# Designing a minibinder against precorrin-2 dehydrogenase

The surface this binder covers consists of a short helix, the exposed edge of a neighbouring β-strand and the loops beside them. It belongs to precorrin-2 dehydrogenase from Peptostreptococcus, and the 75-residue minibinder meets it with a strand and a helix of its own. All structures and shifts in binding described here are computed, and none has been checked by experiment.

Target sequence: MFFPVMVDLSAMEVLVVGGGRIACRKVKKLLEFGGRVKVIAPEFCKELYSLAQSMDEGKSLTMISRAFEVTDLEGQDLVYLATDDKDLNGRIGDLCRSKRILVNRLDDHRASSFINMATTNKEYRDQEVLLAVSCFGENPSLTKDLCKKLDEEFLEDE

Starting binder: EEVIKIDEQLYVILEREEGPYKVYLARFRLVDPDNPSEKLPSVTFILSPNLTLEEAREEARKRGRIFLEVYRARQ

Here is the predicted structure of the unmutated complex.
């Protein structure tokens, strides 16, 4: 059963396996929250190149232009599997679980040891507020709709 | 290290990393020809291990052209 937590990424090492647009969206979000991110893939989409060009100083992104190797898991706190090869994602996921590394298989939430929730940020009474919703990975379209509704109905005072 | 000129606006610095494996790093440096001292975006890629020097040059050029294309599209 998934348990909701807030994780401080500022001191964490995060590995993303995959170089496509799904990987890019995860890399962008992780960097926004202060993660130190390595992304590994033989090739990278243009959106990832664009992300690398627009990064603020102090953000950490390492692009590794090759296929995944088992030793890439050393020192990683979180792993996101974002390749289009489900068999590869499964094999890496099993390896992560055997090493007790937290893994998110973006193609299979039921094989993941953690998932992200849909979130939106608001400002309310001069306080930054994070609102989150999850269907426990079961219904992405409903989760997106609920998050949008939550965002729209929780109006800023200013 | 080796400097590869992709274009008047982009140079790639190719460097062999010290270590037990033959690994090349490709660092991309953008240049404004009208203001060459201006600091512009740069990024470093770790290339596939065990490439020959010529293979590393080709990968660096390929990725440099993509990097430059993306930069120009954002301008």

At the outset, binder Ile46 pairs its backbone with target Met63 and Ser65, while the binder's helix lies across target Lys46, Tyr49, Ser50 and Gln53. Each mutant is built on, and compared with, the best design so far, called the parent sequence.

## The pairing strand and the helix beside it

What does Pro41→Asn + Phe45→Ile do to the binder? Predicted affinity rises, and both changes carry forward. Asn41 still rests against target Gln53 and adds a hydrogen bond to its backbone, which proline cannot donate. Ile45 reaches the same target residues as the larger ring did: Phe44, Tyr49 and Met63. Either change could be responsible.

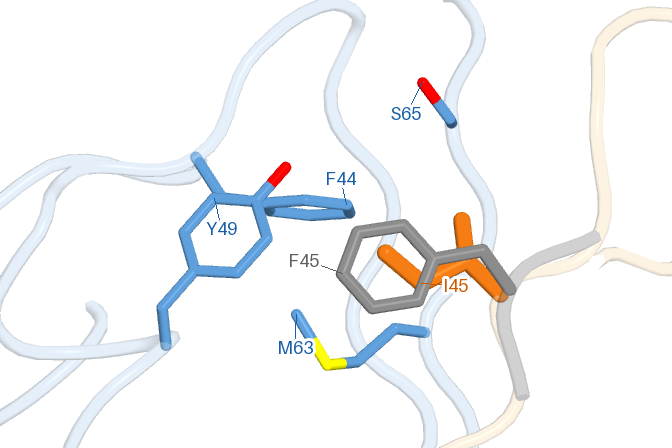
Phe45→Ile beside target Phe44, Tyr49, Met63 and Ser65, with the old side chain gray, the new one orange and the target's residues blue. Here and below, any dashes link polar atoms that lie close in one sampled model; some don't hold up in repeat predictions, and the text doesn't count them.

How does Tyr24→Trp + Glu59→Gln + Tyr71→Trp fare? It is predicted to be advantageous and becomes the parent sequence. Trp71 lies against target Gln53, which tyrosine only grazed. Gln59 brushes target Ser65, and position 24 makes no lasting contact. Binder Ile46 and Pro49 lose their packing on target Thr62 and Arg66, respectively. The broader ring at 71 is a plausible cause of the gain, but is not tested alone.

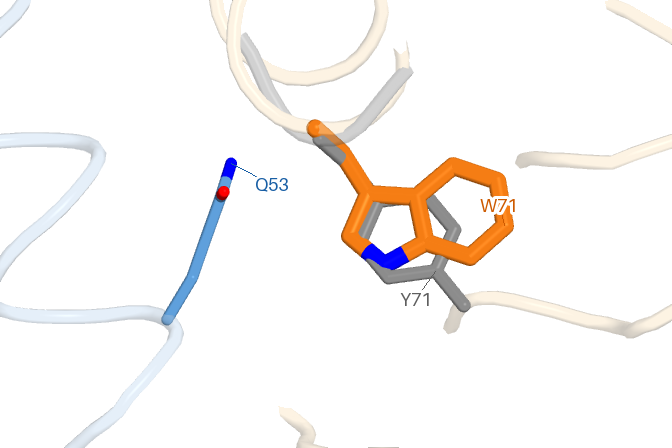
Tyr71→Trp beside target Gln53.

What follows from Val43→Leu? Predicted affinity rises, and leucine joins the parent sequence. Valine touched only target Ala52, whereas leucine also reaches Tyr49 and Met63. Its extra carbon probably fills this hydrophobic patch more completely.

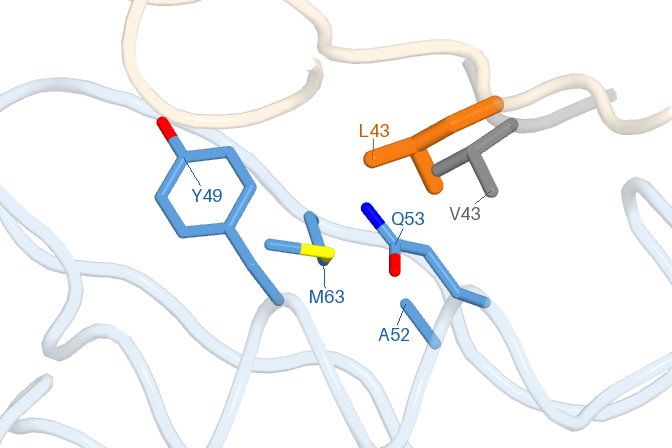
Val43→Leu among target Tyr49, Ala52, Gln53 and Met63.

## The helix face and nearby loops

What is the effect of Phe67→His? It is predicted to be damaging and is dropped. Histidine keeps phenylalanine's contacts with target Tyr49 and Gln53 and adds a hydrogen bond to Gln53, but binder Leu43 loses its packing on target Ala52 and Met63. The polar bond may not make up for a looser hydrophobic cluster.

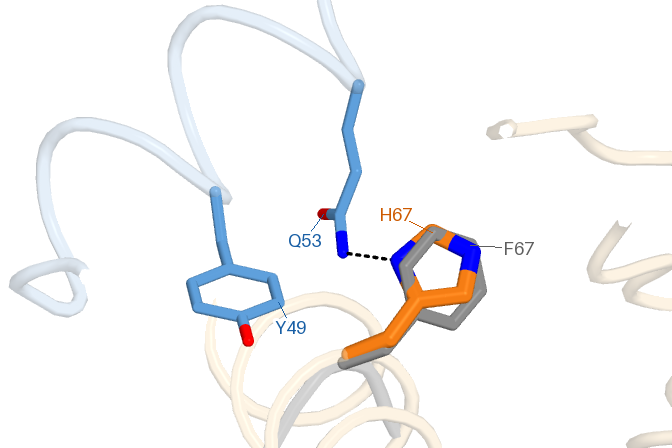
Phe67→His beside target Tyr49 and Gln53.

What about Ser48→Thr + Phe67→Tyr? Predicted affinity falls sharply, so the parent sequence stands. Position 48 trades packing on target Arg66 for a hydrogen bond to the backbone of target Ser65, and binder Pro49 takes over the Arg66 contact. Tyr67 makes the same contacts as phenylalanine. These small shifts do not explain so large a loss.

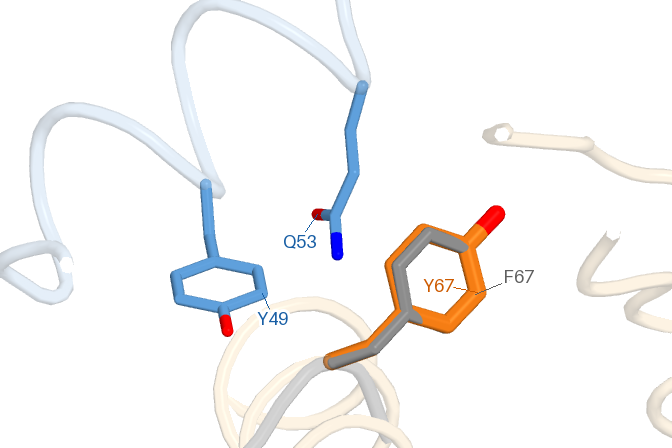
Phe67→Tyr beside target Tyr49 and Gln53.

How does the binder respond to Asn50→Lys + Arg63→Asn + Arg74→Asn? The mutant is predicted to be tolerated, with no real gain, and is not kept. Lys50 forms a new salt bridge with target Glu69. Position 63 exchanges hydrogen bonds to target Ser65 and the Pro42 backbone for one to Tyr49. Asn74 keeps only the hydrogen bond to target Ser50, and both it and binder Val70 lose touch with target Gln53. Gains and losses may cancel, or all may be minor.

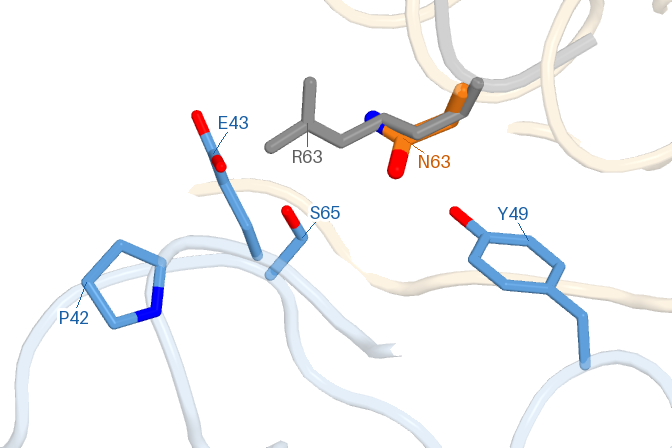
Arg63→Asn among target Pro42, Glu43, Tyr49 and Ser65.

What happens when Phe67→His + Arg74→Asn are combined? Predicted affinity holds about level, and the parent sequence stays. His67 again adds a hydrogen bond to target Gln53 while binder Leu43 loses target Ala52 and Met63. Asn74 bonds to target Ser50 but not Gln53. The contacts do not show why this pair fares better than His67 alone, so the lost Leu43 packing cannot be the whole story.

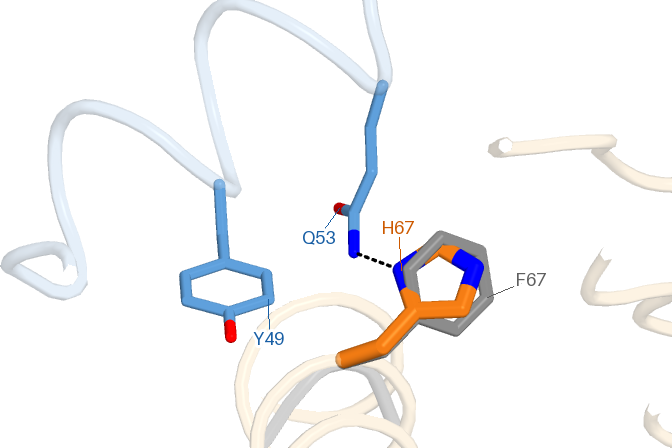
Phe67→His in the double mutant, with target Tyr49 and Gln53.

Where does Trp71→His + Arg74→His lead? It is predicted to be strongly damaging and is discarded. His71 keeps a backbone hydrogen bond to target Gln53 but no longer packs against it, and His74 holds target Ser50 while losing the bond to Gln53. Binder Asn41 also stops packing there, although binder Arg63 gains contact with target Tyr49. Uncovering Gln53 is a likely cost, though neither change can be singled out.

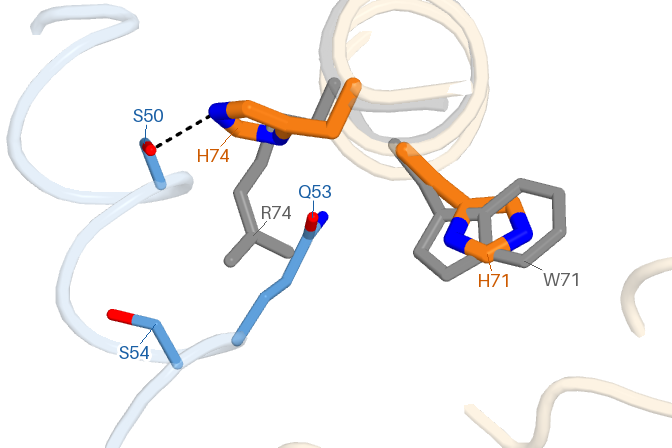
Trp71→His + Arg74→His near target Ser50, Gln53 and Ser54.

What comes of Ile66→Trp? Predicted affinity falls steeply, and isoleucine stays. Tryptophan retains the contact with target Tyr49 and adds one with Lys46, so the contacts alone do not account for the fall. The bulky ring may simply fit poorly between the two helices.

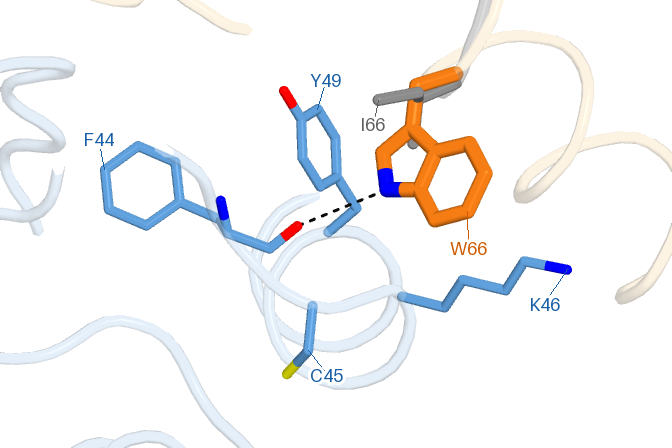
Ile66→Trp near target Phe44, Cys45, Lys46 and Tyr49.

## The outskirts and centre of the interface

Does Leu53→Ala alter binding? It is predicted to be tolerated, without benefit, and is not adopted. Neither side chain at this position in the binder's helix has a lasting target contact, which probably explains the indifference.

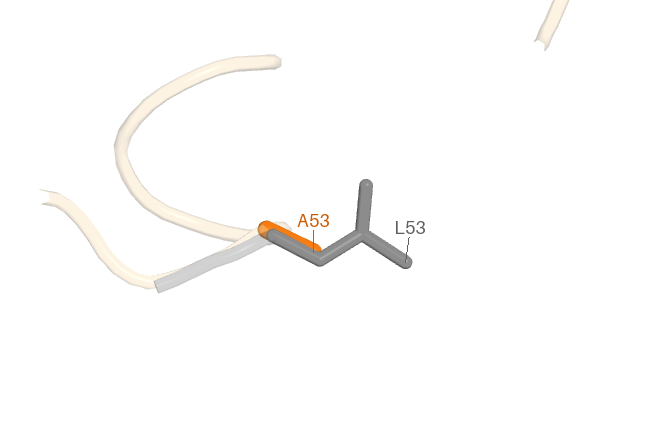
Leu53→Ala, with no target residue near enough to draw.

And Gln9→Gly? Predicted affinity is essentially unchanged, and the parent sequence remains. This binder loop position makes no steady contact before or after, so removing its side chain appears to cost the interface nothing.

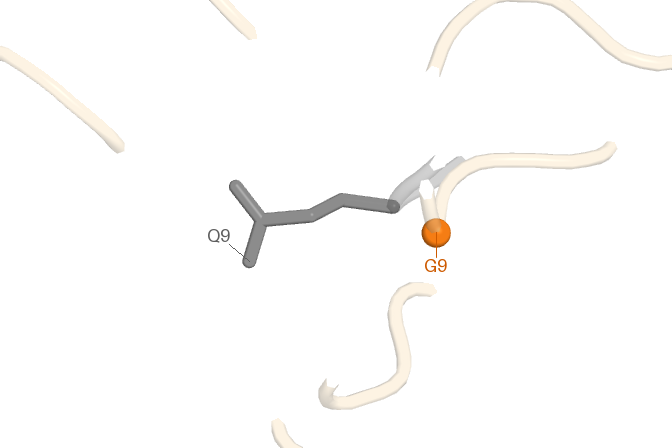
Gln9→Gly, with no target residue within drawing range.

How does Phe67→Trp + Arg74→His turn out? It is predicted to be severely damaging and is set aside. Trp67 still lies on target Tyr49 and Gln53, but a side-chain hydrogen bond to Gln53 replaces the backbone one. His74 loses arginine's hydrogen bonds and only skims target Ser50. Binder Leu43 comes away from target Met63, and binder Val70 and Trp71 stop packing on Gln53. The larger ring may displace its neighbours, though His74 could share the blame.

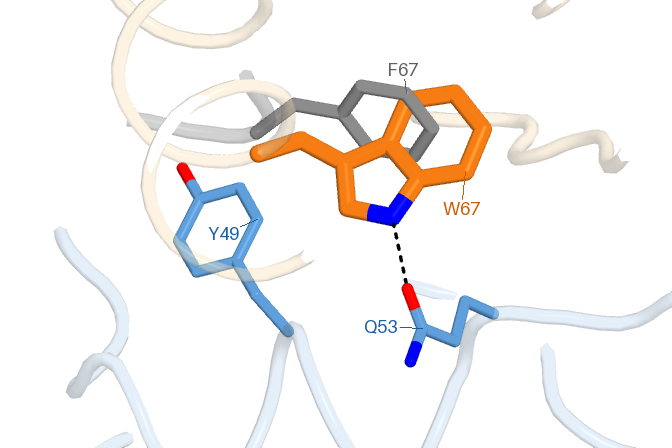
Phe67→Trp beside target Tyr49 and Gln53.

## The hydrophobic patch and its polar rim

What does Ile45→Leu bring? Predicted affinity stays much the same, and isoleucine is retained. Both side chains sit against target Tyr49 and Met63, suggesting that this spot accepts either branching pattern at the same size.

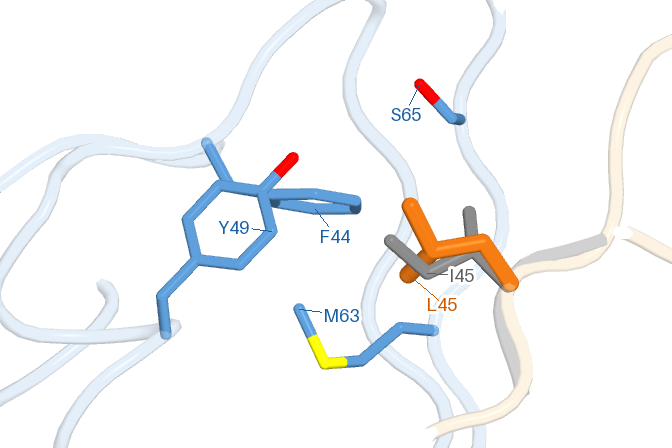
Ile45→Leu among target Phe44, Tyr49, Met63 and Ser65.

How does Tyr21→Asp + Arg63→Asn compare with the parent sequence? It is predicted to be tolerated but no better, and is not carried forward. Position 21 has no stable target contact either way. Asn63 again bonds to target Tyr49 instead of Pro42 and Ser65, while binder Ile45 loses its Tyr49 contact. Arginine's particular hydrogen bonds seem replaceable.

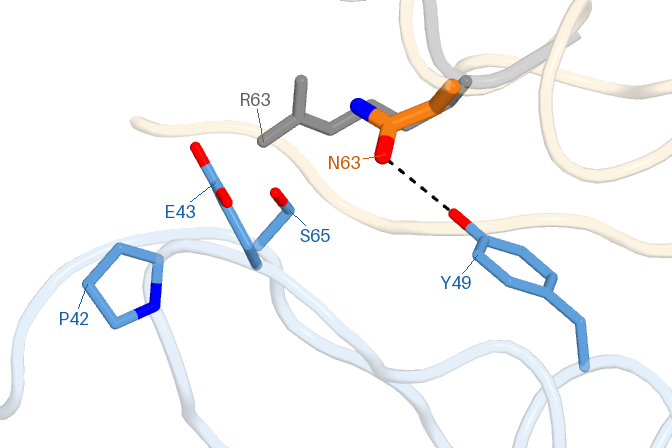
Arg63→Asn near target Pro42, Glu43, Tyr49 and Ser65.

What results from Lys62→Arg + Arg74→Ser? Predicted affinity hardly moves, and neither change is kept. The salt bridge from position 62 to target Glu43 fades to a glancing touch, and Ser74 gives up arginine's contacts with target Ser50 and Gln53. These polar interactions may be worth little because water competes for them.

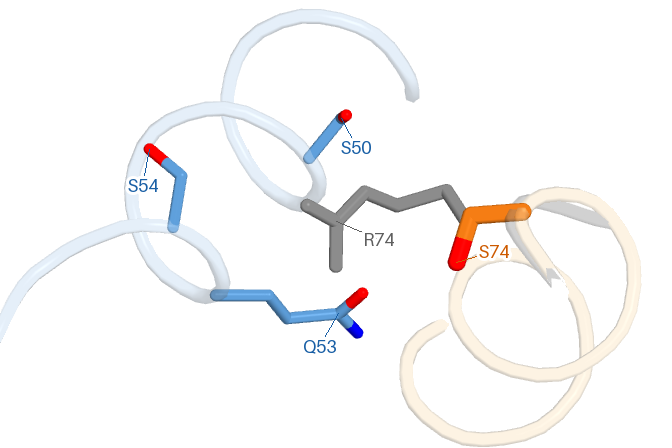
Arg74→Ser near target Ser50, Gln53 and Ser54.

What does Ile45→Tyr do? Predicted affinity falls a long way, and the change is rejected. Tyrosine keeps target Tyr49 and Met63, reaches Phe44 and Ser65, and hydrogen-bonds to Tyr49. Binder Leu43 and Thr44 gain contacts with the target strand at Leu61 and Thr62, but Leu43 loses Tyr49 and binder Asn41 lets go of target Gln53. The long ring seems to shift the binder's strand away from the target helix.

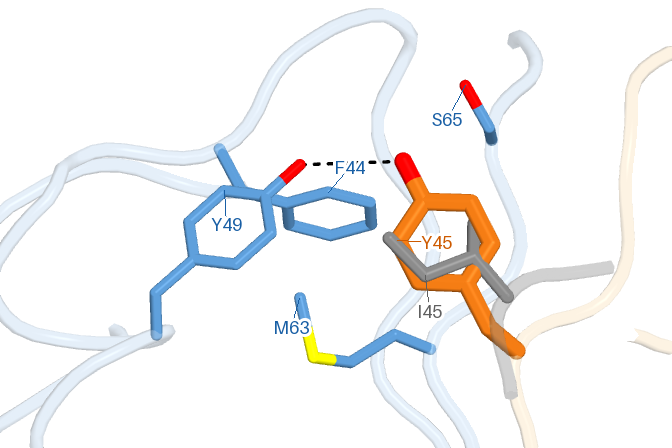
Ile45→Tyr among target Phe44, Tyr49, Met63 and Ser65.

## The interface as a whole

The best design carries Pro41→Asn + Phe45→Ile, Tyr24→Trp + Glu59→Gln + Tyr71→Trp, and Val43→Leu. It is predicted to bind far better than the starting binder, and its interface is modelled with confidence.

Final binder: EEVIKIDEQLYVILEREEGPYKVWLARFRLVDPDNPSEKLNSLTIILSPNLTLEEAREQARKRGRIFLEVWRARQ

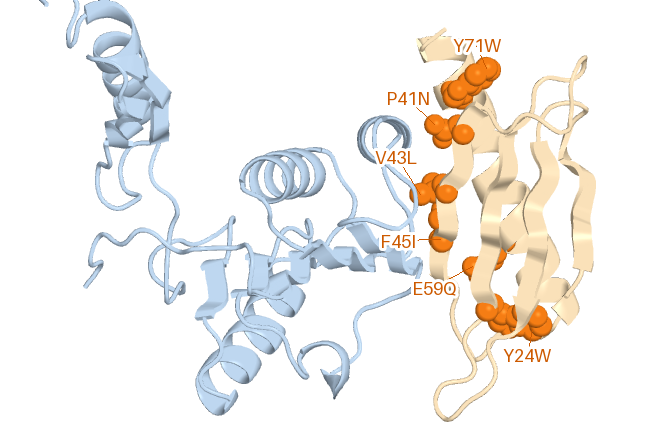
The final complex, with the target pale blue, the binder pale orange and side chains that differ from the start as orange spheres.

The predictions favor a binder that pairs with the target's strand through the backbone of Ile46 and covers target Tyr49, Ala52 and Met63 with medium-sized aliphatic side chains: leucine at 43, isoleucine or leucine at 45, and isoleucine at 66. Leu43 is the only gain traced to a single change. They also favor surrounding target Gln53 with binder Asn41, Phe67, Val70 and Trp71.

The polar rim is more forgiving, with arginine at binder position 62, asparagine at 63, and asparagine or serine at 74 all appearing in tolerated mutants. The predictions argue against tyrosine at 45, tryptophan at 66 and histidine alone at 67, even though each adds contacts. Tyrosine or tryptophan at 67, threonine at 48 and histidine at 71 or 74 also look best avoided, although the evidence against them comes only from combined changes.